Client: What chemical problem does this site pose for a binder?

Consultant: The target, a carboxymuconolactone decarboxylase-like domain-containing protein, presents a mostly helical surface where aromatic and aliphatic side chains lie among arginines. A binder has to cover greasy groups while accommodating positive charges right beside them.

Client: Here is the target: MARISLSPPRTLFFRAMEWYSKRAYGKVLDPGRAMAHHRRALWAYLRFEQSVAKWNKLDGDLKALAVMASAASIGCSWCMDFGYWENHGRGMDPRKLHDVPLWRESEVYTPLERDVMAYAEAVTANPPEVDDEIADRLLARLGEAAFVELTMMVAVENLRSRFNSAMGLTSQGFKASCELREGPVRRA

And the starting 68-residue minibinder: DEELSEDERERLIEAMEKFIRKLPKDGDHEALDFFMELFDEAEKNGKNHEDVREFIEFLEFMADFLKN

The two are predicted to dock like this:
Amino acid sequence: MARISLSPPRTLFFRAMEWYSKRAYGKVLDPGRAMAHHRRALWAYLRFEQSVAKWNKLDGDLKALAVMASAASIGCSWCMDFGYWENHGRGMDPRKLHDVPLWRESEVYTPLERDVMAYAEAVTANPPEVDDEIADRLLARLGEAAFVELTMMVAVENLRSRFNSAMGLTSQGFKASCELREGPVRRA
Amino acid sequence: DEELSEDERERLIEAMEKFIRKLPKDGDHEALDFFMELFDEAEKNGKNHEDVREFIEFLEFMADFLKN
Repeated sequence: MARISLSPPRTLFFRAMEWYSKRAYGKVLDPGRAMAHHRRALWAYLRFEQSVAKWNKLDGDLKALAVMASAASIGCSWCMDFGYWENHGRGMDPRKLHDVPLWRESEVYTPLERDVMAYAEAVTANPPEVDDEIADRLLARLGEAAFVELTMMVAVENLRSRFNSAMGLTSQGFKASCELREGPVRRA
Repeated sequence: DEELSEDERERLIEAMEKFIRKLPKDGDHEALDFFMELFDEAEKNGKNHEDVREFIEFLEFMADFLKN
């Protein structure tokens, strides 16, 4: 149950954002509703996310796994619901999306993908406990720009997931959405 | 109560025109109608300059985003 009203003031800005959200995602996102009670924060955040969306040094599937591993580690059910839907819509293997919460027990990931998710979890831990060997492998394999982007995306997801969880936001029923541990995704 | 300043009106018009040029040429009529309603409300919204300024900035944000 959300801690804050999901009915923010209906400013021209918010109504325009609703239009965009429906066009981009098929529905208005609850994180946007919650944040819209503070218009300056929402506006700054939207500008930031526009910039983040243009980052293109890290492979999109690796980015998705890093983001979803971070979200699963924090326990953000909204983030897992949306992350599944968004990346399924990009054509990512549904098994890889489904298995993220228990990725260590899954055989669908490459060694690089496993290192990415282990790194995402380590950066997300409190305190962060990054294994030098994993970090060194990732840096060597990805190069500086992509490794920086990986680390930035994990940090960005910590921001997203901690805000959404703290506000009590939960799944919004995105298509193909489900709890990734127990969802209705058919396994091939 | 208060009308938009001439400068604000020009900025709103320019932002709206930029945004509309990014809409699909073959008629996203629902989007156009919706945003023309918001434009009309913005022109009448004299006391809420912050709301109008934010709307202008969001139109500019959307125009840049839709470029791609």

What kind of evidence are we discussing?

Consultant: All structures and outcomes here are computed predictions, not laboratory measurements. Each candidate is compared with the working design, the best one so far, and every edit is to the binder.

Client: What does methionine 62 to leucine do, in helix 3?

Consultant: It ranks better and becomes the working design. Leucine lies against target Tyr20, as methionine does, and binder Phe58 gains contact with target Trp43. The branched, less flexible side chain may seat this helix more snugly.

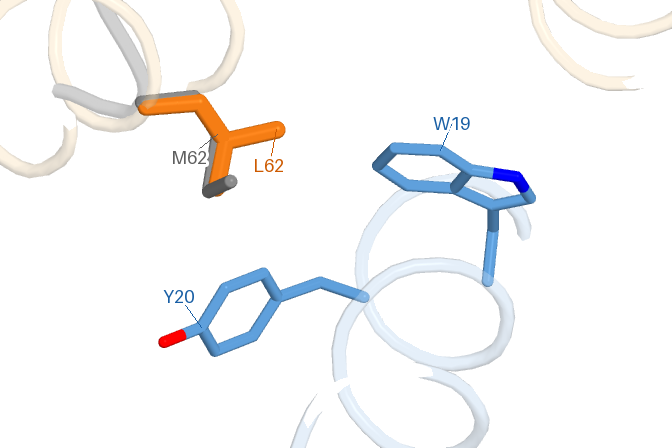
Methionine 62 to leucine near target Trp19 and Tyr20, with the old side chain gray, the new one orange and target residues blue. Only one of the repeated predictions is pictured each time, with dashes for its possible hydrogen bonds; the text follows the consensus of the predictions, so the two can differ.

Client: And glutamate 54 to glutamine with phenylalanine 55 to tyrosine, in the same helix?

Consultant: The predicted effect is strongly negative, so neither stays. Gln54 still touches target Phe13 and Arg39 but loses the salt bridge to that arginine, which binder Asp51 picks up. Tyr55 remains against target Leu12 and Ala16. Its hydroxyl may be costly to bury in such nonpolar surroundings, though the two effects cannot be separated.

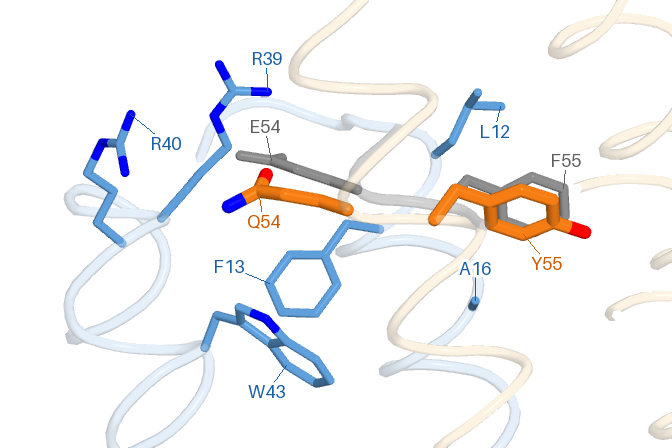
Glutamate 54 to glutamine and phenylalanine 55 to tyrosine, with target Leu12, Phe13, Ala16 and Arg39.

Client: What about leucine 23 to alanine, in the loop after helix 1?

Consultant: It ranks far worse and is dropped. Leucine reaches target Trp19, whereas alanine has no lasting target contact. The larger side chain plausibly supports the binder's own loop as well as covering the indole ring.

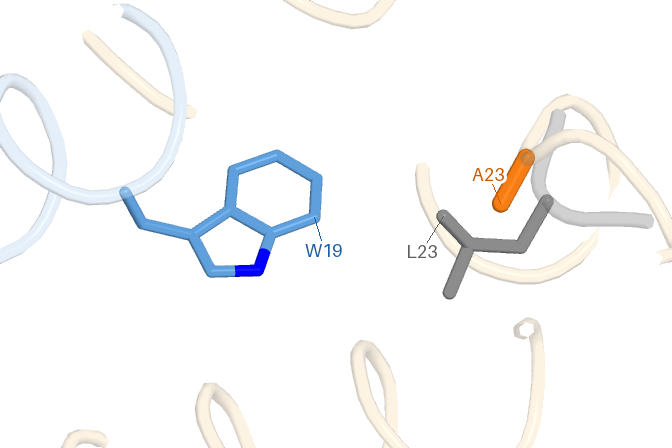
Leucine 23 to alanine beside target Trp19.

Client: Suppose helix 3 takes glutamate 50 to lysine and glutamate 54 to leucine.

Consultant: That is predicted to be neutral, and the working design stands. Both glutamates give up salt bridges to target Arg39, and Lys50 finds no stable partner. Meanwhile, Leu54 keeps contact with target Phe13 and Arg39 and adds Trp43, and binder Asp51 pairs with Arg39. Gains and losses may cancel.

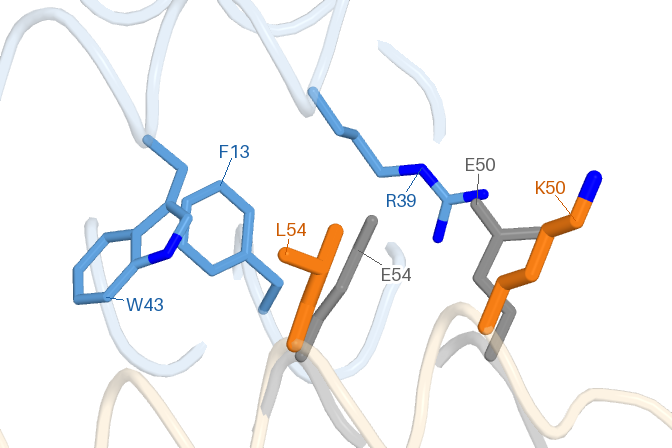
Glutamate 50 to lysine and glutamate 54 to leucine, with target Phe13, Arg39 and Trp43.

Client: How does alanine 31 to arginine fare, in helix 2?

Consultant: It is expected to hurt badly, so alanine stays. Either residue touches target Trp19, and binder Pro24 even gains contact with target Arg23, so the contacts alone do not explain it. A long cation may fit poorly where a methyl group meets the ring, especially near target Lys22 and Arg23.

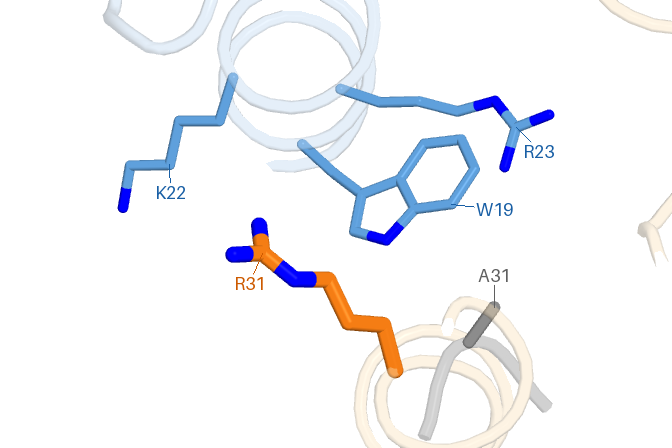
Alanine 31 to arginine near target Trp19, Lys22 and Arg23.

Client: What of aspartate 28 to glutamate in the first loop, with phenylalanine 58 to histidine in helix 3?

Consultant: This candidate ranks far worse and is set aside. It has no reliable predicted placement, so its contacts are unknown. In the working design, Asp28 pairs with target Arg23, while Phe58 nestles among target Phe13, Ala16, Met17 and Trp43. Polar histidine probably suits that greasy patch poorly, but the longer acid could also contribute.

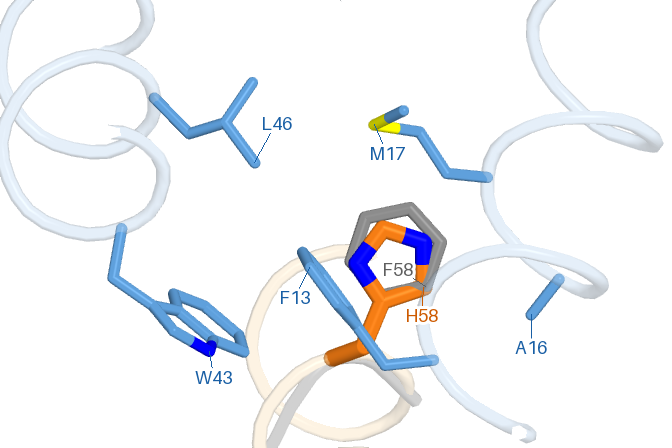
Phenylalanine 58 to histidine, overlaid on the earlier design's pose, with target Phe13, Ala16, Met17, Trp43 and Leu46.

Client: And phenylalanine 34 to leucine with phenylalanine 35 to isoleucine, in helix 2?

Consultant: The pair is predicted to be strongly deleterious and is not kept. Leu34 holds on to target Trp19 but loses Arg15, while Ile35 loses both target Ala16 and Trp19. Hydrophobicity alone seems insufficient, perhaps because these branched side chains lack the reach of the rings.

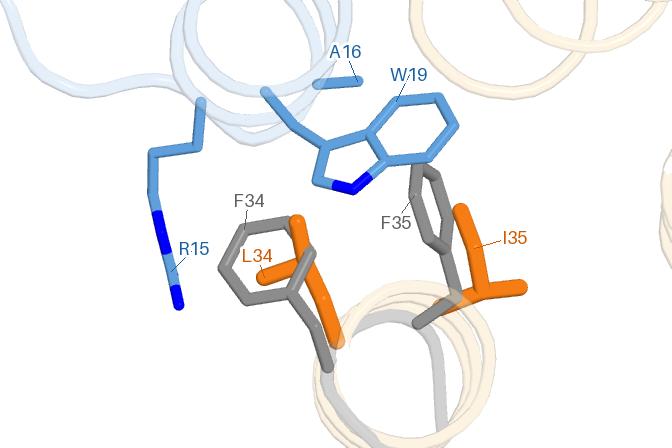
Phenylalanine 34 to leucine and phenylalanine 35 to isoleucine, with target Arg15, Ala16 and Trp19.

Client: What about asparagine 48 to glutamate, in the loop before helix 3, with glutamate 54 to leucine?

Consultant: The predicted effect is positive, and both enter the working design. Asn48 has no consistent target partner, but Glu48 forms a salt bridge with target Arg39. Leu54 again adds contact with target Trp43, and binder Glu50 pairs with target Arg40, although binder Lys47 now sits near the like-charged target Arg15. The combination appears to extend nonpolar coverage while a loop acid replaces the lost salt bridge.

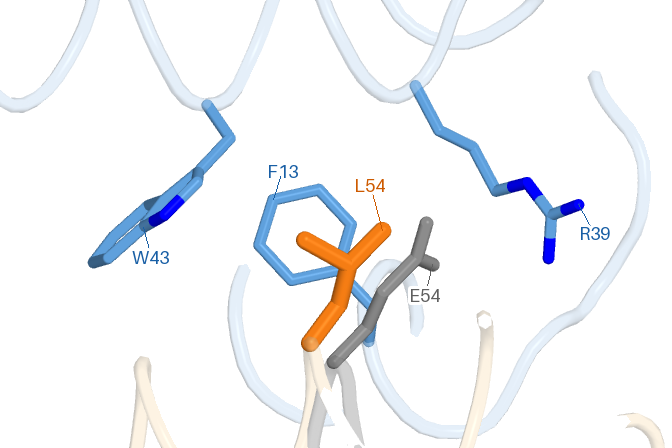
Glutamate 54 to leucine among target Phe13, Arg39 and Trp43.

Client: How about aspartate 51 to leucine, early in helix 3?

Consultant: It ranks far worse and is discarded. Asp51 touches target Thr11 and Leu12 and hydrogen-bonds to the backbone of Leu12 and Phe13. The leucine candidate cannot be placed with confidence. Backbone amides at the start of a helix need acceptors, which a leucine side chain cannot supply, so the edit probably removes an anchor.

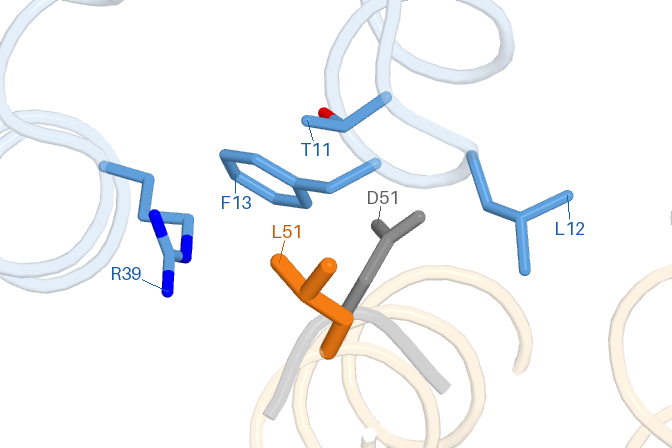
Aspartate 51 to leucine near target Thr11, Leu12, Phe13 and Arg39.

Client: Farther along that helix, what of phenylalanine 61 to methionine and phenylalanine 65 to methionine?

Consultant: Together they are expected to help, and both carry forward. Met61 retains target Trp43 and Gln50 and adds Arg47. Met65 retains target Gln50 and adds Tyr20. Flexible chains may follow this surface better than rigid rings, though neither edit can take the credit alone.

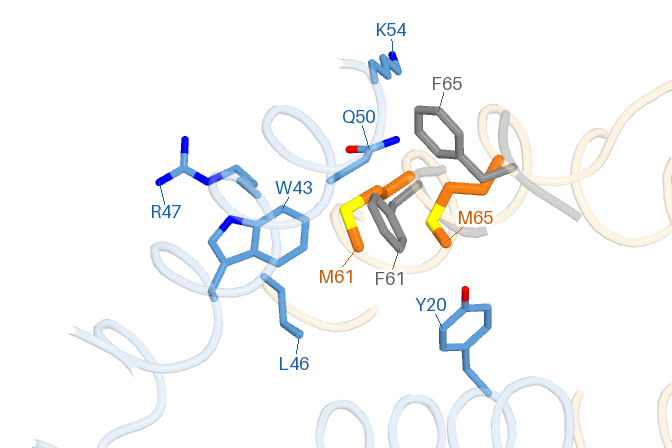
Phenylalanines 61 and 65 to methionine, with target Tyr20, Trp43, Arg47 and Gln50.

Client: Back in helix 2, what do phenylalanine 34 to tyrosine and leucine 38 to alanine do?

Consultant: They rank worse, leaving the working design unchanged. Tyr34 adds hydrogen bonds to target Arg15, but Ala38 loses leucine's contacts with target Leu12 and Ala16. Other contacts shift too, and binder Asp28 loses its salt bridge to target Arg23. The new polar bonds apparently do not make up for the lost coverage.

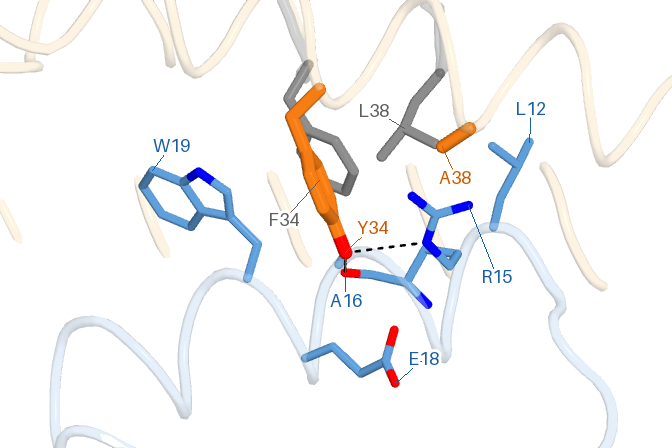
Phenylalanine 34 to tyrosine and leucine 38 to alanine, with target Leu12, Arg15, Ala16 and Trp19.

Client: And arginine 21 to glutamate in helix 1, with glutamate 57 to glutamine in helix 3?

Consultant: The ranking is about the same, so neither is adopted. Position 21 does not engage the target in either form. Gln57 still rests on target Trp43 without glutamate's hydrogen bond, which suggests that this bond is dispensable.

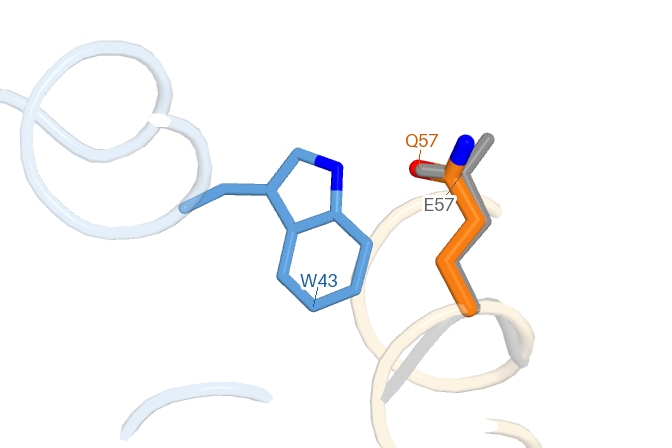
Glutamate 57 to glutamine beside target Trp43.

Client: What about proline 24 to arginine in the first loop, with methionine 65 to asparagine in helix 3?

Consultant: The predicted effect is neutral, and neither is kept. Pro24 only grazes target Arg23, and its replacement finds no regular partner. Asn65 trades methionine's contacts with target Tyr20 and Gln50 for a hydrogen bond to Gln50, so this position seems to tolerate polarity. Binder Leu23 also slips off target Trp19, hinting that its value goes beyond that contact.

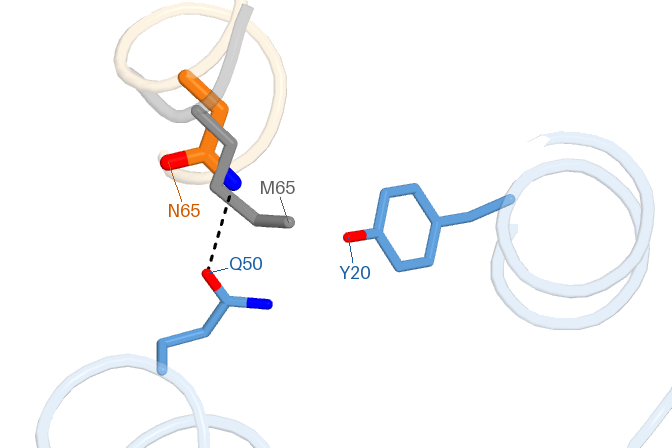
Methionine 65 to asparagine near target Tyr20 and Gln50.

Client: How do leucine 54 to isoleucine and phenylalanine 58 to leucine fare, in helix 3?

Consultant: They are expected to hurt greatly and are dropped. Ile54 loses contact with target Arg39, and Leu58 no longer reaches target Met17 or Leu46. Both remain hydrophobic, so shape and volume probably matter here, though the cost cannot be assigned to either alone.

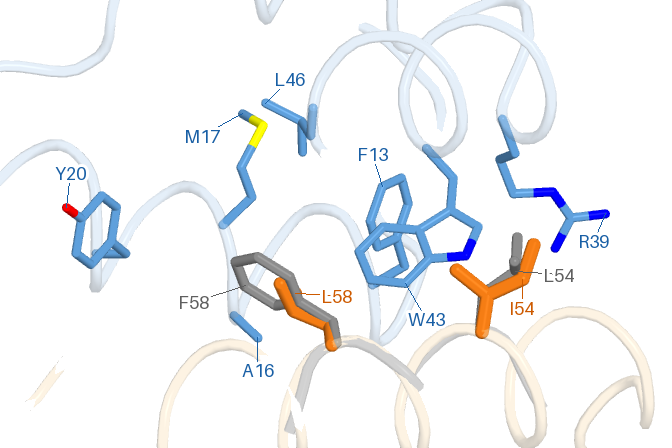
Leucine 54 to isoleucine and phenylalanine 58 to leucine, with target Phe13, Met17, Arg39, Trp43 and Leu46.

Client: What does phenylalanine 34 to tyrosine do by itself?

Consultant: It is predicted to be neutral, so phenylalanine stays. The ring still lies against target Arg15 and Trp19, and an added hydrogen bond to the Arg15 backbone brings no evident benefit. This points to leucine 38 to alanine as the likely liability in the earlier pair.

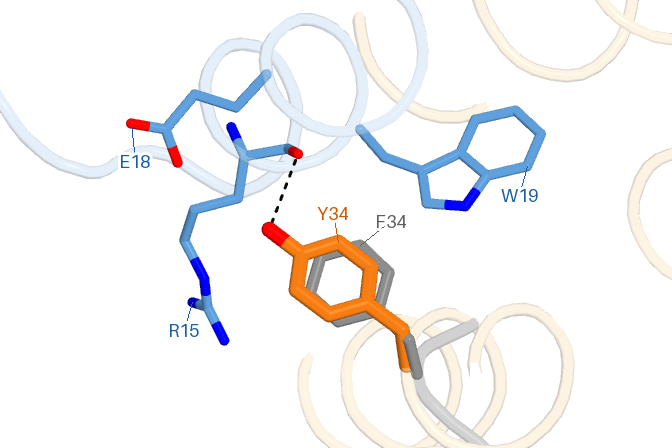
Phenylalanine 34 to tyrosine near target Arg15, Glu18 and Trp19.

Client: And glutamate 37 to aspartate with alanine 42 to isoleucine, in helix 2?

Consultant: That candidate ranks about level and is not adopted. Neither acid at 37 engages the target. Ile42 meets target Leu12, which alanine only brushes, but binder Leu38 loses target Arg15 and Ala16, and binder Leu23 loses target Trp19. The extra bulk may simply redistribute contact.

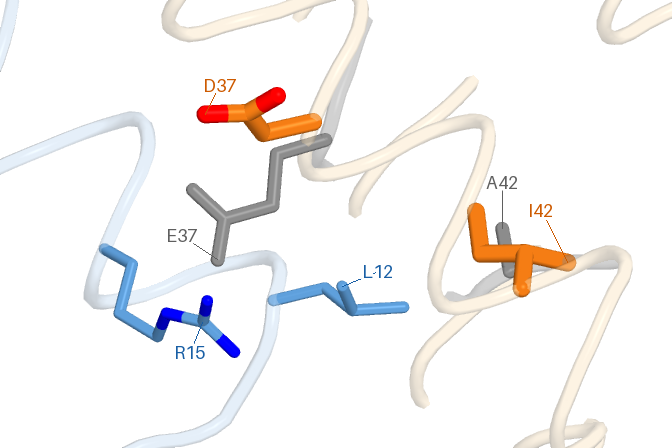
Glutamate 37 to aspartate and alanine 42 to isoleucine, with target Leu12 and Arg15.

Client: What about phenylalanine 35 to methionine in helix 2, with methionine 61 to serine in helix 3?

Consultant: The predicted effect is negative, and neither carries forward. Met35 preserves contact with target Ala16 and Trp19, while binder Leu62 gains Trp19 and binder Leu23 loses it. Ser61 hydrogen-bonds to target Gln50 but gives up Trp43 and Arg47. That lost coverage is a plausible cause, though removing the ring at 35 may matter too.

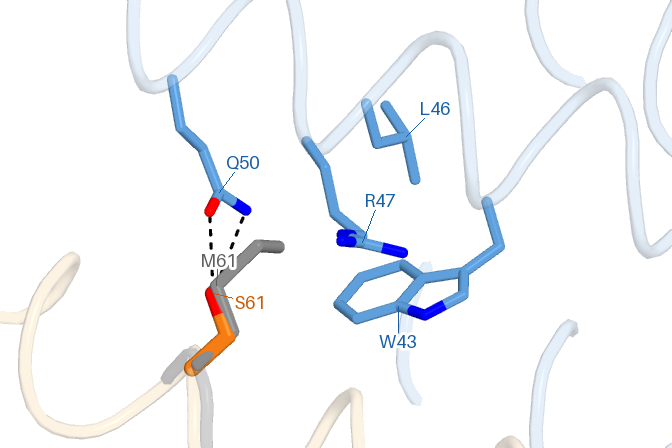
Methionine 61 to serine near target Trp43, Leu46, Arg47 and Gln50.

Client: Which design comes out best overall?

Consultant: The one carrying Glu48, Leu54, Met61, Leu62 and Met65. It ranks far better than the start, and its interface is predicted with confidence.

Its sequence is: DEELSEDERERLIEAMEKFIRKLPKDGDHEALDFFMELFDEAEKNGKEHEDVRLFIEFLEMLADMLKN

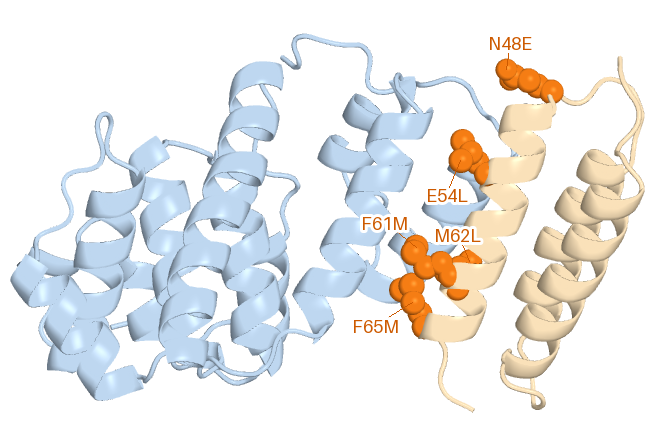
The whole final complex, with the target pale blue, the binder pale orange and side chains that differ from the start as orange spheres.

Client: So what does this target want from a binder?

Consultant: The predictions favor a closely fitted hydrophobic center. Binder Phe58 spans the patch around target Phe13, Met17 and Trp43, with Leu54 alongside, while binder Leu38 and Phe55 cover target Leu12 and Ala16. Around target Trp19, they favor binder Leu23, a small Ala31 and aromatic rings at 34 and 35. Toward target Tyr20 and Gln50, they favor leucine at 62 and flexible methionines at 61 and 65, with some room for polarity at 65.

At the rim, the predictions favor acids: binder Asp51 for the backbone of target Leu12 and Phe13, and binder Glu48 and Glu50 for target Arg39 and Arg40. They argue against removing that backbone acceptor, placing arginine at 31, shrinking the hydrophobic side chains that cover the center or making the central rings more polar. An extra hydrogen bond is not expected to repay lost nonpolar coverage there.